Editing a minibinder against a NUDIX hydrolase

A tryptophan on a loop, with a glutamate as its next neighbour, marked one side of the site on this target, a NUDIX hydrolase from Syntrophomonadaceae. The site also took in an acidic helix, a glycine-containing loop, and strands bearing arginines and aromatic rings.

The target sequence was: MTRVDVVTCFIEFEGKILLLRRSQAVGSYQQRWAGISGYIEPGNTPLAQAKLEIEEELGLDPEKLILVKQGEPIEVVDRELDRTWIVHPFRFRVSGELALKTNWEHAEYRWIAPQDIVSYDTVPQLDAAWESVK

The starting binder, a helical protein of 79 residues, was: QRYARADVEAFLDLSDRLSAQAQERREIRLDPEDLALFRRFPGISPDSVLARLGSPEGRAEFLRDVRRQARRLRRQYFQ

Folding the sequences together gives this model.
Amino acid sequence: MTRVDVVTCFIEFEGKILLLRRSQAVGSYQQRWAGISGYIEPGNTPLAQAKLEIEEELGLDPEKLILVKQGEPIEVVDRELDRTWIVHPFRFRVSGELALKTNWEHAEYRWIAPQDIVSYDTVPQLDAAWESVK
Amino acid sequence: QRYARADVEAFLDLSDRLSAQAQERREIRLDPEDLALFRRFPGISPDSVLARLGSPEGRAEFLRDVRRQARRLRRQYFQ
Repeated sequence: MTRVDVVTCFIEFEGKILLLRRSQAVGSYQQRWAGISGYIEPGNTPLAQAKLEIEEELGLDPEKLILVKQGEPIEVVDRELDRTWIVHPFRFRVSGELALKTNWEHAEYRWIAPQDIVSYDTVPQLDAAWESVK
Repeated sequence: QRYARADVEAFLDLSDRLSAQAQERREIRLDPEDLALFRRFPGISPDSVLARLGSPEGRAEFLRDVRRQARRLRRQYFQ
């Protein structure tokens, strides 16, 4: 089983968190809802990777991000993908004005109350990732 | 655009190799196979690669572009 370290980031603005629906063009979990996620590249800390993914996927200036909490890593086993995801969860608050520029990787996005995560067809264990940083 | 999986895997391996070389402050080395691989992926022009590597600033931009493309490909094929 391949073990892969990834970040998963919750972006909080005005008491809500950002959920994004993965497009049909992504490699896995197509059309499922997620936070901002990405593979931790060799040599990057999880925090550095998180900020880089947020900037790339949302167009957000990393200087506007305030780290609220970094949670303990969560193991997520997916036998169909032959993967064990080691998820490093993050919660960031955005300061100032917010303007998002999403790309081909997401079909849409929504700002939701965190307790509503369970109402969405999410990637595995997104609610556990939120619990670790709430 | 759909790429051959073997080309994607080669590109991801190349990206990791270049990142390791840069982190170890080693010379960035590209052979003709590396340059040919860049021709198969838009956004990384092989014609400008050698010129970009001629300065520290150009090298940093090149590596940033390569890593960005690798992240995109990984999401499309493996993530």

All structures and outcomes here reflect how a predictive model saw the interface, and none was measured in a laboratory. At each step, a script applied one or two edits to the best design so far.

The starting binder met the target mostly through its fourth helix. Its Arg71 formed salt bridges with target Glu41 and Glu56, and its Arg75 with target Glu53, Glu57 and Glu105. Binder Arg72, Arg75 and Gln76 lay against the target's loop tryptophan, Trp104, and binder Arg74 against target Tyr39. From the binder's first helix, Asp16 reached target Pro42.

The first step changed binder glutamine 76 to glutamate, and the modelled interface deteriorated sharply. The glutamine had rested on target Trp104 while its backbone hydrogen-bonded to that of target Gly27. With glutamate, the model could not place the binder reliably. The two side chains are almost the same shape, so the likely cause was a negative charge brought near an acidic surface.

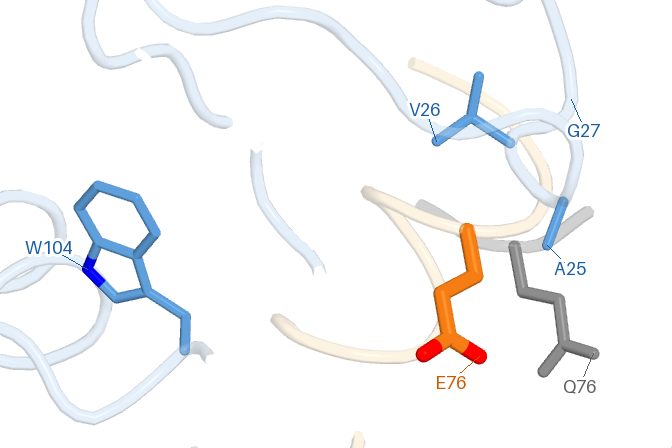
Binder glutamine 76 (gray) to glutamate (orange), with target Ala25, Val26, Gly27 and Trp104 in blue. Dashes in these pictures mark polar contacts in a single prediction; some don't hold up in repeat predictions, and the text doesn't count them.

The second step changed glutamine 76 to methionine, and predicted binding stayed about the same. Methionine kept both the backbone bond to target Gly27 and the contact with Trp104, suggesting that the glutamine's amide was dispensable. The edit was not carried forward.

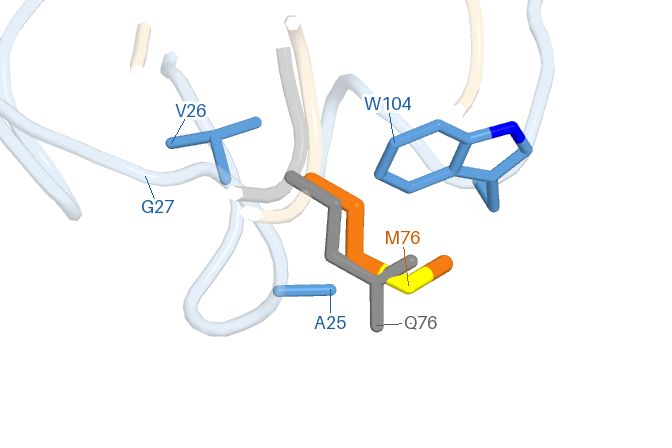
Binder glutamine 76 to methionine, beside target Gly27 and Trp104.

The third step combined arginine 75 to aspartate with glutamine 76 to methionine. By the model, this variant was far less likely to bind, and it had no dependable position on the target. Since the methionine alone had been neutral, suspicion fell on the aspartate, which put a short acidic side chain where a long basic one had paired with the target's glutamates.

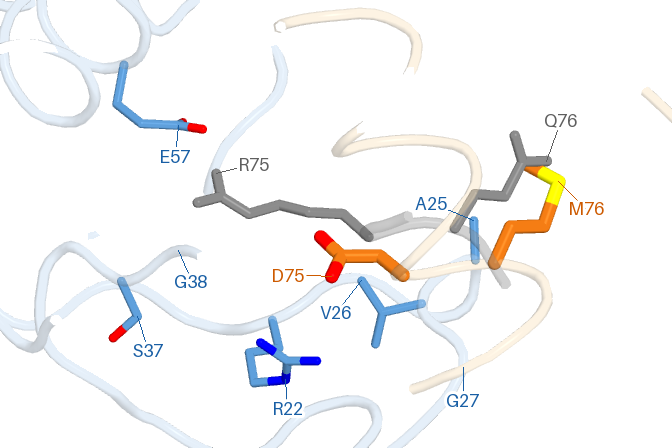
Binder arginine 75 to aspartate and glutamine 76 to methionine, near target Arg22, Gly27 and Glu57.

In the fourth step, arginine 71 to glutamate came with glutamine 79 to phenylalanine, and the predicted effect was strongly negative. Arg71 had bridged to target Glu41 and Glu56 and leaned on Leu52, while Gln79, the binder's terminal residue, had made backbone hydrogen bonds to target Arg22 and Ser28. The variant's own contacts were too uncertain to read. Charge repulsion at position 71 was plausible, but the two edits could not be separated.

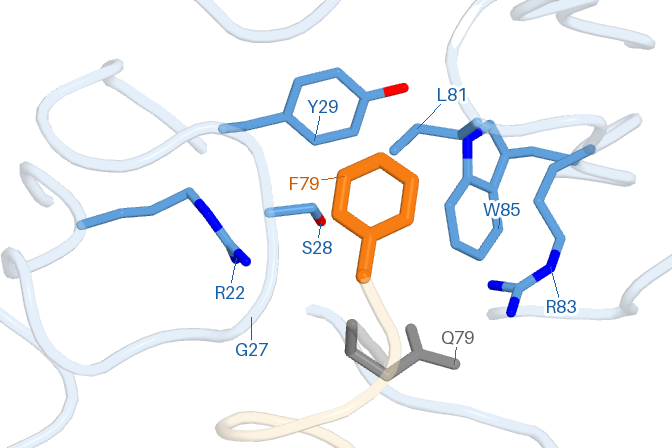
Binder glutamine 79 to phenylalanine, overlaid on the earlier pose, near target Arg22, Ser28 and Trp85.

The fifth step changed arginine 75 to serine, and predicted binding was much weaker. The model no longer settled on a binding arrangement. Serine is uncharged and too short to stand in for the arginine at the target's glutamates or along Trp104, so losing those contacts appeared to be costly even without added repulsion.

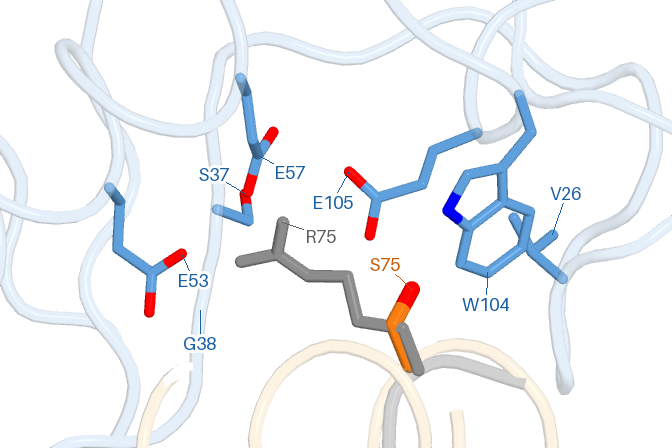
Binder arginine 75 to serine, overlaid on the earlier pose, with target Glu53, Glu57, Trp104 and Glu105.

The sixth step paired glutamine 23 to glutamate with glutamine 76 to alanine, and the modelled interface deteriorated. Gln23, on the binder's first helix, had only grazed target Pro42 and Gly43, and the variant could not be placed with confidence. Alanine would offer target Trp104 less surface, and the glutamate added negative charge near an acidic site. Either could have contributed.

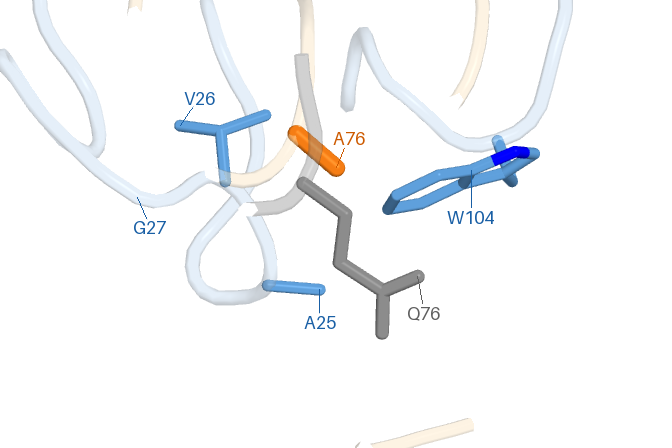
Binder glutamine 76 to alanine, beside target Gly27 and Trp104.

The seventh step repeated glutamine 23 to glutamate, now with glutamine 76 to leucine. Predicted binding was again weaker than for the starting design, and the placement again uncertain. The shared glutamate might have explained both results, but it was never tried alone, and branched leucine might also have fitted poorly against target Trp104.

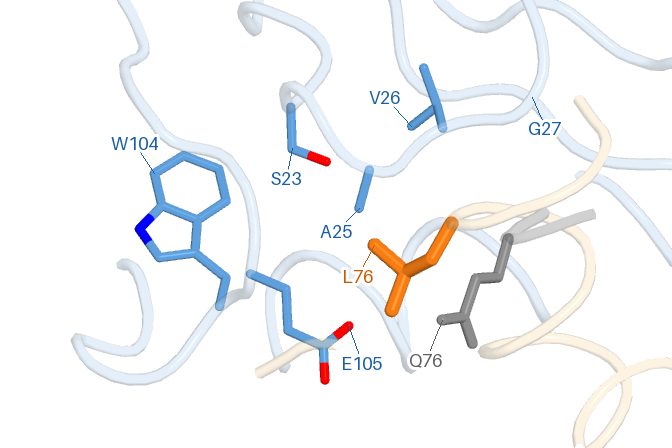
Binder glutamine 76 to leucine, near target Gly27, Trp104 and Glu105.

The eighth step, arginine 71 to proline with arginine 75 to threonine, was predicted to destabilize the complex severely. No trustworthy arrangement emerged. Neither replacement could form the arginines' salt bridges to the target, and proline tends to break a helix, so there were several possible causes.

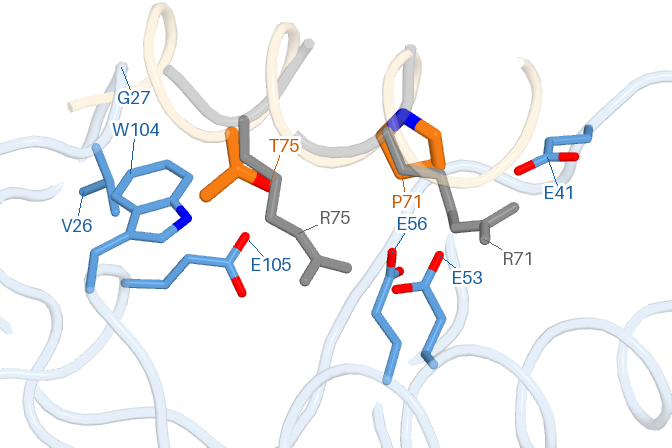
Binder arginine 71 to proline and arginine 75 to threonine, overlaid on the earlier pose, with target Glu41, Glu53, Glu56 and Glu105.

The ninth step changed glutamine 79 to glutamate, and the modelled interface improved greatly. The residue still hydrogen-bonded through its backbone to target Arg22 and Ser28, and although it lost the bond to the Ser28 backbone, it now lay against target Trp85. Elsewhere, binder Asp16 gained contact with target Tyr39, and binder Arg75 met target Val26 and came close to the like-charged Arg22. An acid probably suited this position because the target's Arg22 and Arg83 made that end of the site locally positive. This variant became the best design so far.

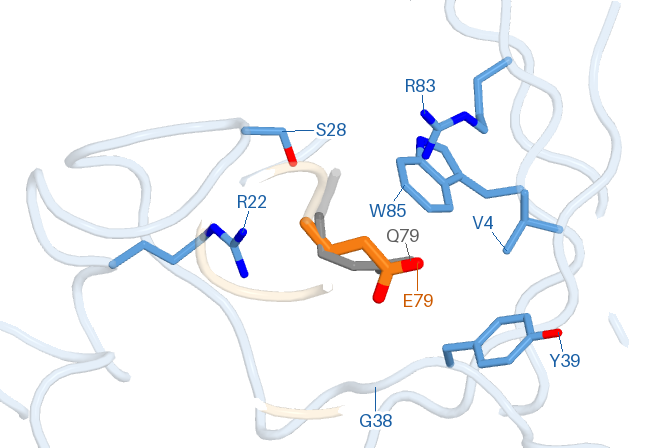
Binder glutamine 79 to glutamate, with target Arg22, Ser28, Arg83 and Trp85.

The tenth step added arginine 72 to serine and arginine 75 to lysine, and the predicted effect was neutral. Position 72 only brushed target Trp104, before and after. Lysine formed salt bridges with target Glu53, Glu57 and Glu105 and kept the contacts with Gly27 and Trp104, which suggested that position 75 needed length and positive charge more than arginine itself. Neither edit was kept.

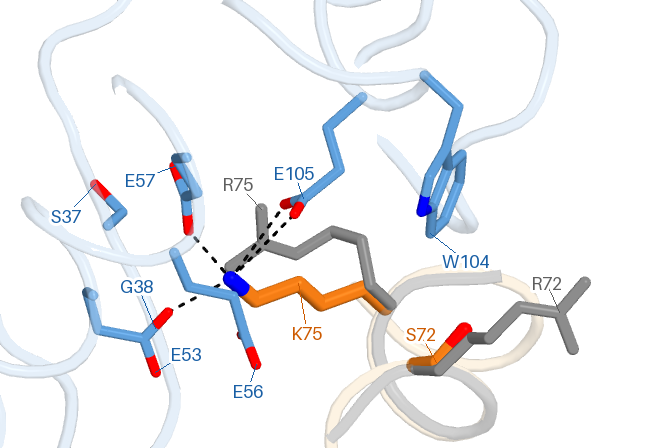
Binder arginine 75 to lysine and arginine 72 to serine, with target Glu53, Glu57, Trp104 and Glu105.

The eleventh step changed aspartate 16 to tyrosine and tyrosine 77 to leucine, leaving the design far less likely to bind, by the model. Asp16 had hydrogen-bonded to target Tyr39 and nestled against it and Pro42, whereas binder Tyr77 had scarcely reached target Gly27. The new arrangement was unresolved. A bulky ring at position 16 may have crowded the interface, though the leucine could not be ruled out.

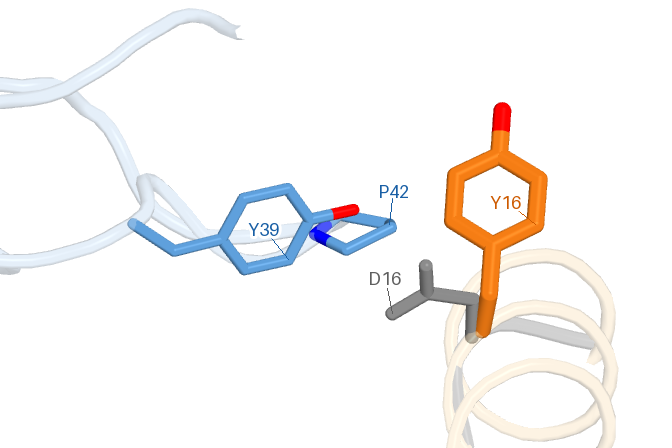
Binder aspartate 16 to tyrosine, overlaid on the earlier pose, beside target Tyr39 and Pro42.

With the twelfth step, phenylalanine 78 to threonine, predicted binding became much weaker. The phenylalanine had made only glancing contact with target Gly27, Ser28 and Arg83, yet without it the binder had no reliable placement. Those contacts did not explain the loss. Perhaps the ring supported the binder's own structure, or threonine unsettled the end of the helix.

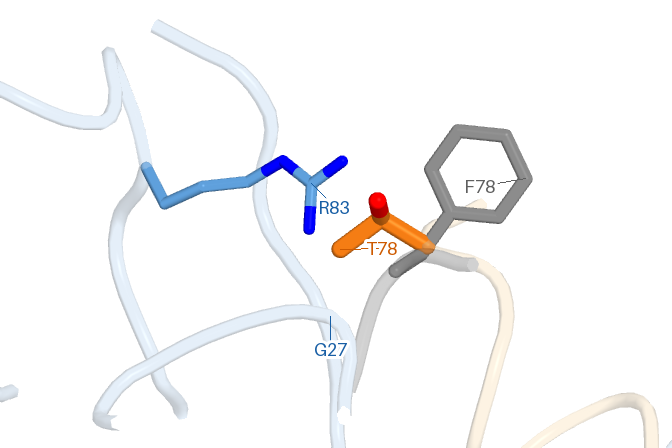
Binder phenylalanine 78 to threonine, near target Gly27 and Arg83.

The thirteenth step joined arginine 67 to isoleucine with tyrosine 77 to threonine, and the modelled interface deteriorated badly. Arg67 had formed a salt bridge with target Glu41 and a hydrogen bond to the Pro42 backbone, neither of which an isoleucine side chain can make. The model found no convincing alternative. However, both variants lacking binder Tyr77 had now fared poorly, so that ring might also have mattered.

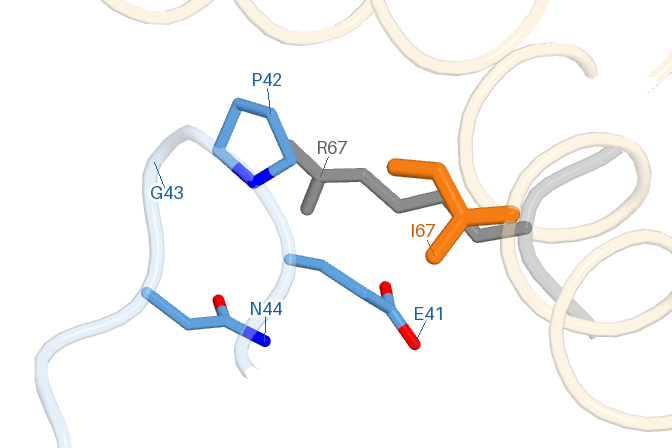
Binder arginine 67 to isoleucine, overlaid on the earlier pose, with target Glu41, Pro42 and Asn44.

The fourteenth step changed glutamine 23 to alanine and arginine 72 to valine, and predicted binding was stronger. Alanine touched target Gly43 more lightly than glutamine had, and valine, like the arginine before it, only skimmed target Trp104. The new contacts lay elsewhere. Binder Arg75 gained a salt bridge with target Glu56 and left Arg22 and Val26, binder Glu79 settled against target Tyr39, and binder Arg67 traded its hydrogen bond to target Pro42 for one to Asn44. The smaller side chains may have let the binder seat itself better, though neither could be credited alone. Both were carried forward in the new best design so far.

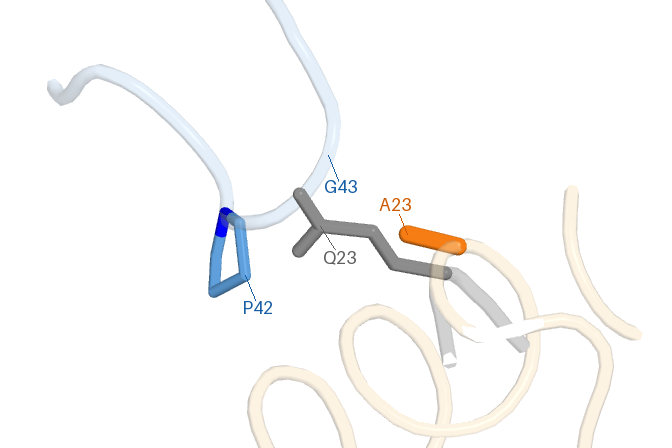
Binder glutamine 23 to alanine, beside target Pro42 and Gly43.

The fifteenth step, aspartate 16 to phenylalanine with arginine 75 to tyrosine, had a strongly negative predicted effect. The binder's position became indeterminate. Phenylalanine could not keep the hydrogen bond to target Tyr39, nor could tyrosine keep the salt bridges to the target's glutamates. This agreed with earlier steps at both positions without apportioning the loss.

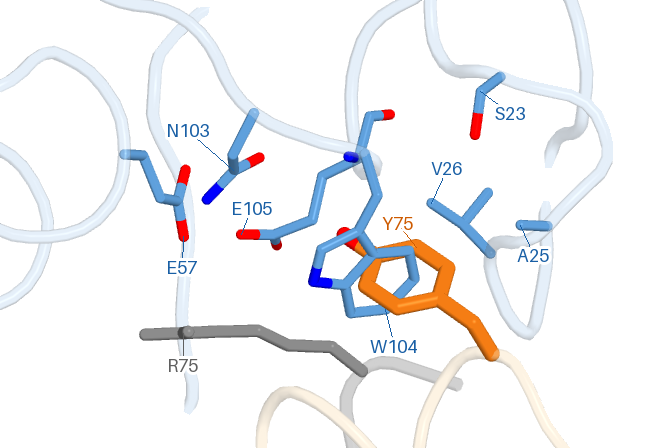
Binder arginine 75 to tyrosine, overlaid on the earlier pose, near target Glu57, Trp104 and Glu105.

The sixteenth step changed alanine 23 to histidine and glutamate 79 to threonine, and predicted binding was much weaker. Here the new contacts could be read. Histidine pressed on target Gly43, while threonine kept the backbone bond to target Arg22 but lay on Trp85 instead of Tyr39. Binder Asp16 also lost its packing against that tyrosine. Removal of the terminal acidic side chain was a reasonable explanation given the ninth step, although the larger residue at position 23 could have contributed.

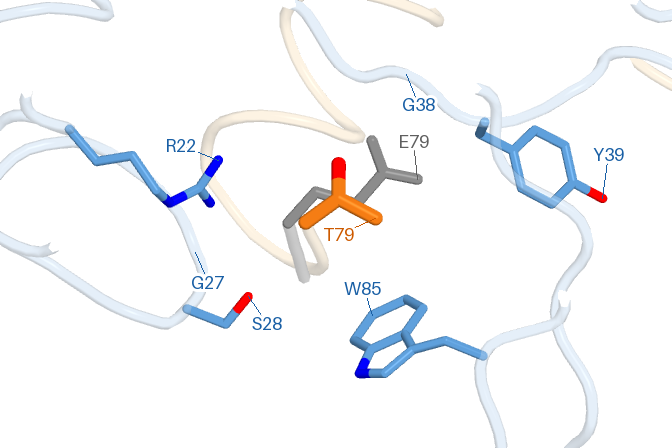
Binder glutamate 79 to threonine, with target Arg22, Tyr39 and Trp85.

The seventeenth step, glutamine 76 to tryptophan, was predicted to destabilize the complex greatly. No clear binding arrangement remained. Since methionine had been tolerated, hydrophobicity was an unlikely cause, and the large rigid ring more probably failed to fit beside target Gly27 and Trp104.

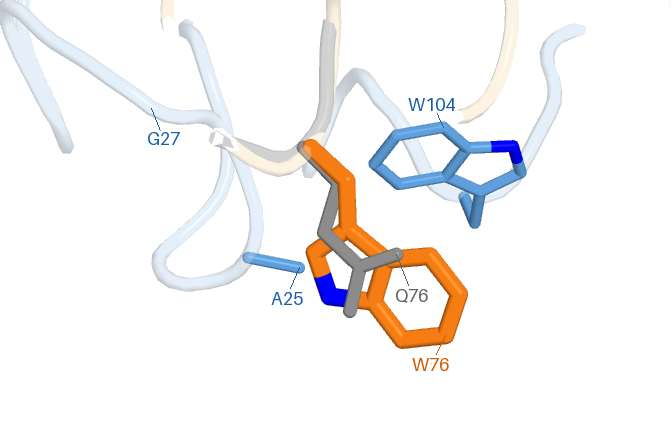
Binder glutamine 76 to tryptophan, near target Ala25, Gly27 and Trp104.

The eighteenth step changed glutamine 76 to arginine, and predicted binding was essentially unchanged. Arginine preserved the backbone bond to target Gly27 and the contact with Trp104. Like glutamine and methionine it is long and flexible, and its charge brought no evident benefit. The edit was not kept.

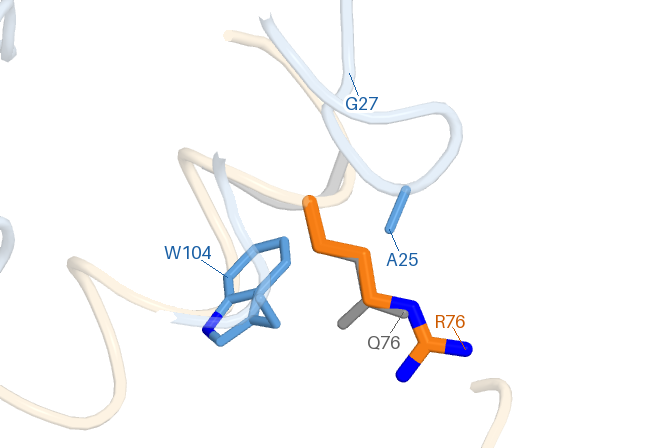
Binder glutamine 76 to arginine, near target Ala25, Gly27 and Trp104.

The best design overall came from the fourteenth step and carried glutamine 23 to alanine, arginine 72 to valine and glutamine 79 to glutamate. By the model, it was far more likely to bind than the starting design, and its interface was predicted with confidence.

Its sequence was: QRYARADVEAFLDLSDRLSAQAAERREIRLDPEDLALFRRFPGISPDSVLARLGSPEGRAEFLRDVRRQARVLRRQYFE

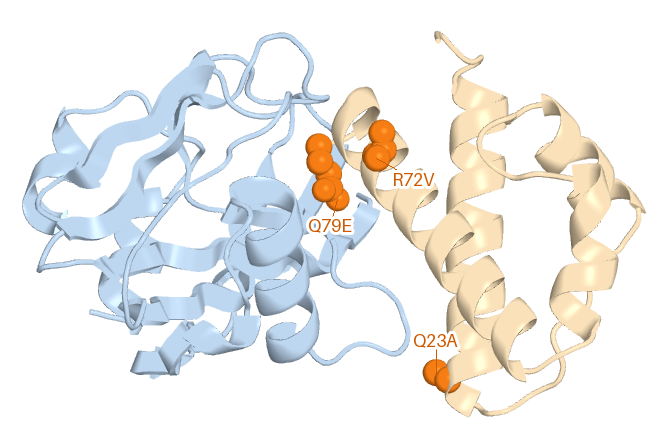
The whole final complex, with the target pale blue, the binder pale orange and the side chains that differ from the start as orange spheres.

The predictions favored a binder that matched the target's charge locally. Position 75 needed a long positive side chain, arginine or lysine, among the target's glutamates and beside Trp104. Binder Arg67 and Arg71 extended that pairing to target Glu41 and Glu56, though each was replaced only alongside another edit. At the binder's terminus, near target Arg22, the preference reversed and glutamate was favored at position 79.

Around this core, the predictions favored a long, flexible, non-acidic residue at binder position 76 and phenylalanine over threonine at 78. Paired edits gave more tentative support for keeping binder Asp16 against target Tyr39, for retaining binder Tyr77, and for small side chains at positions 23 and 72. The clearest things to avoid, by the model, were a short, neutral or acidic residue at position 75 and a glutamate or tryptophan at position 76.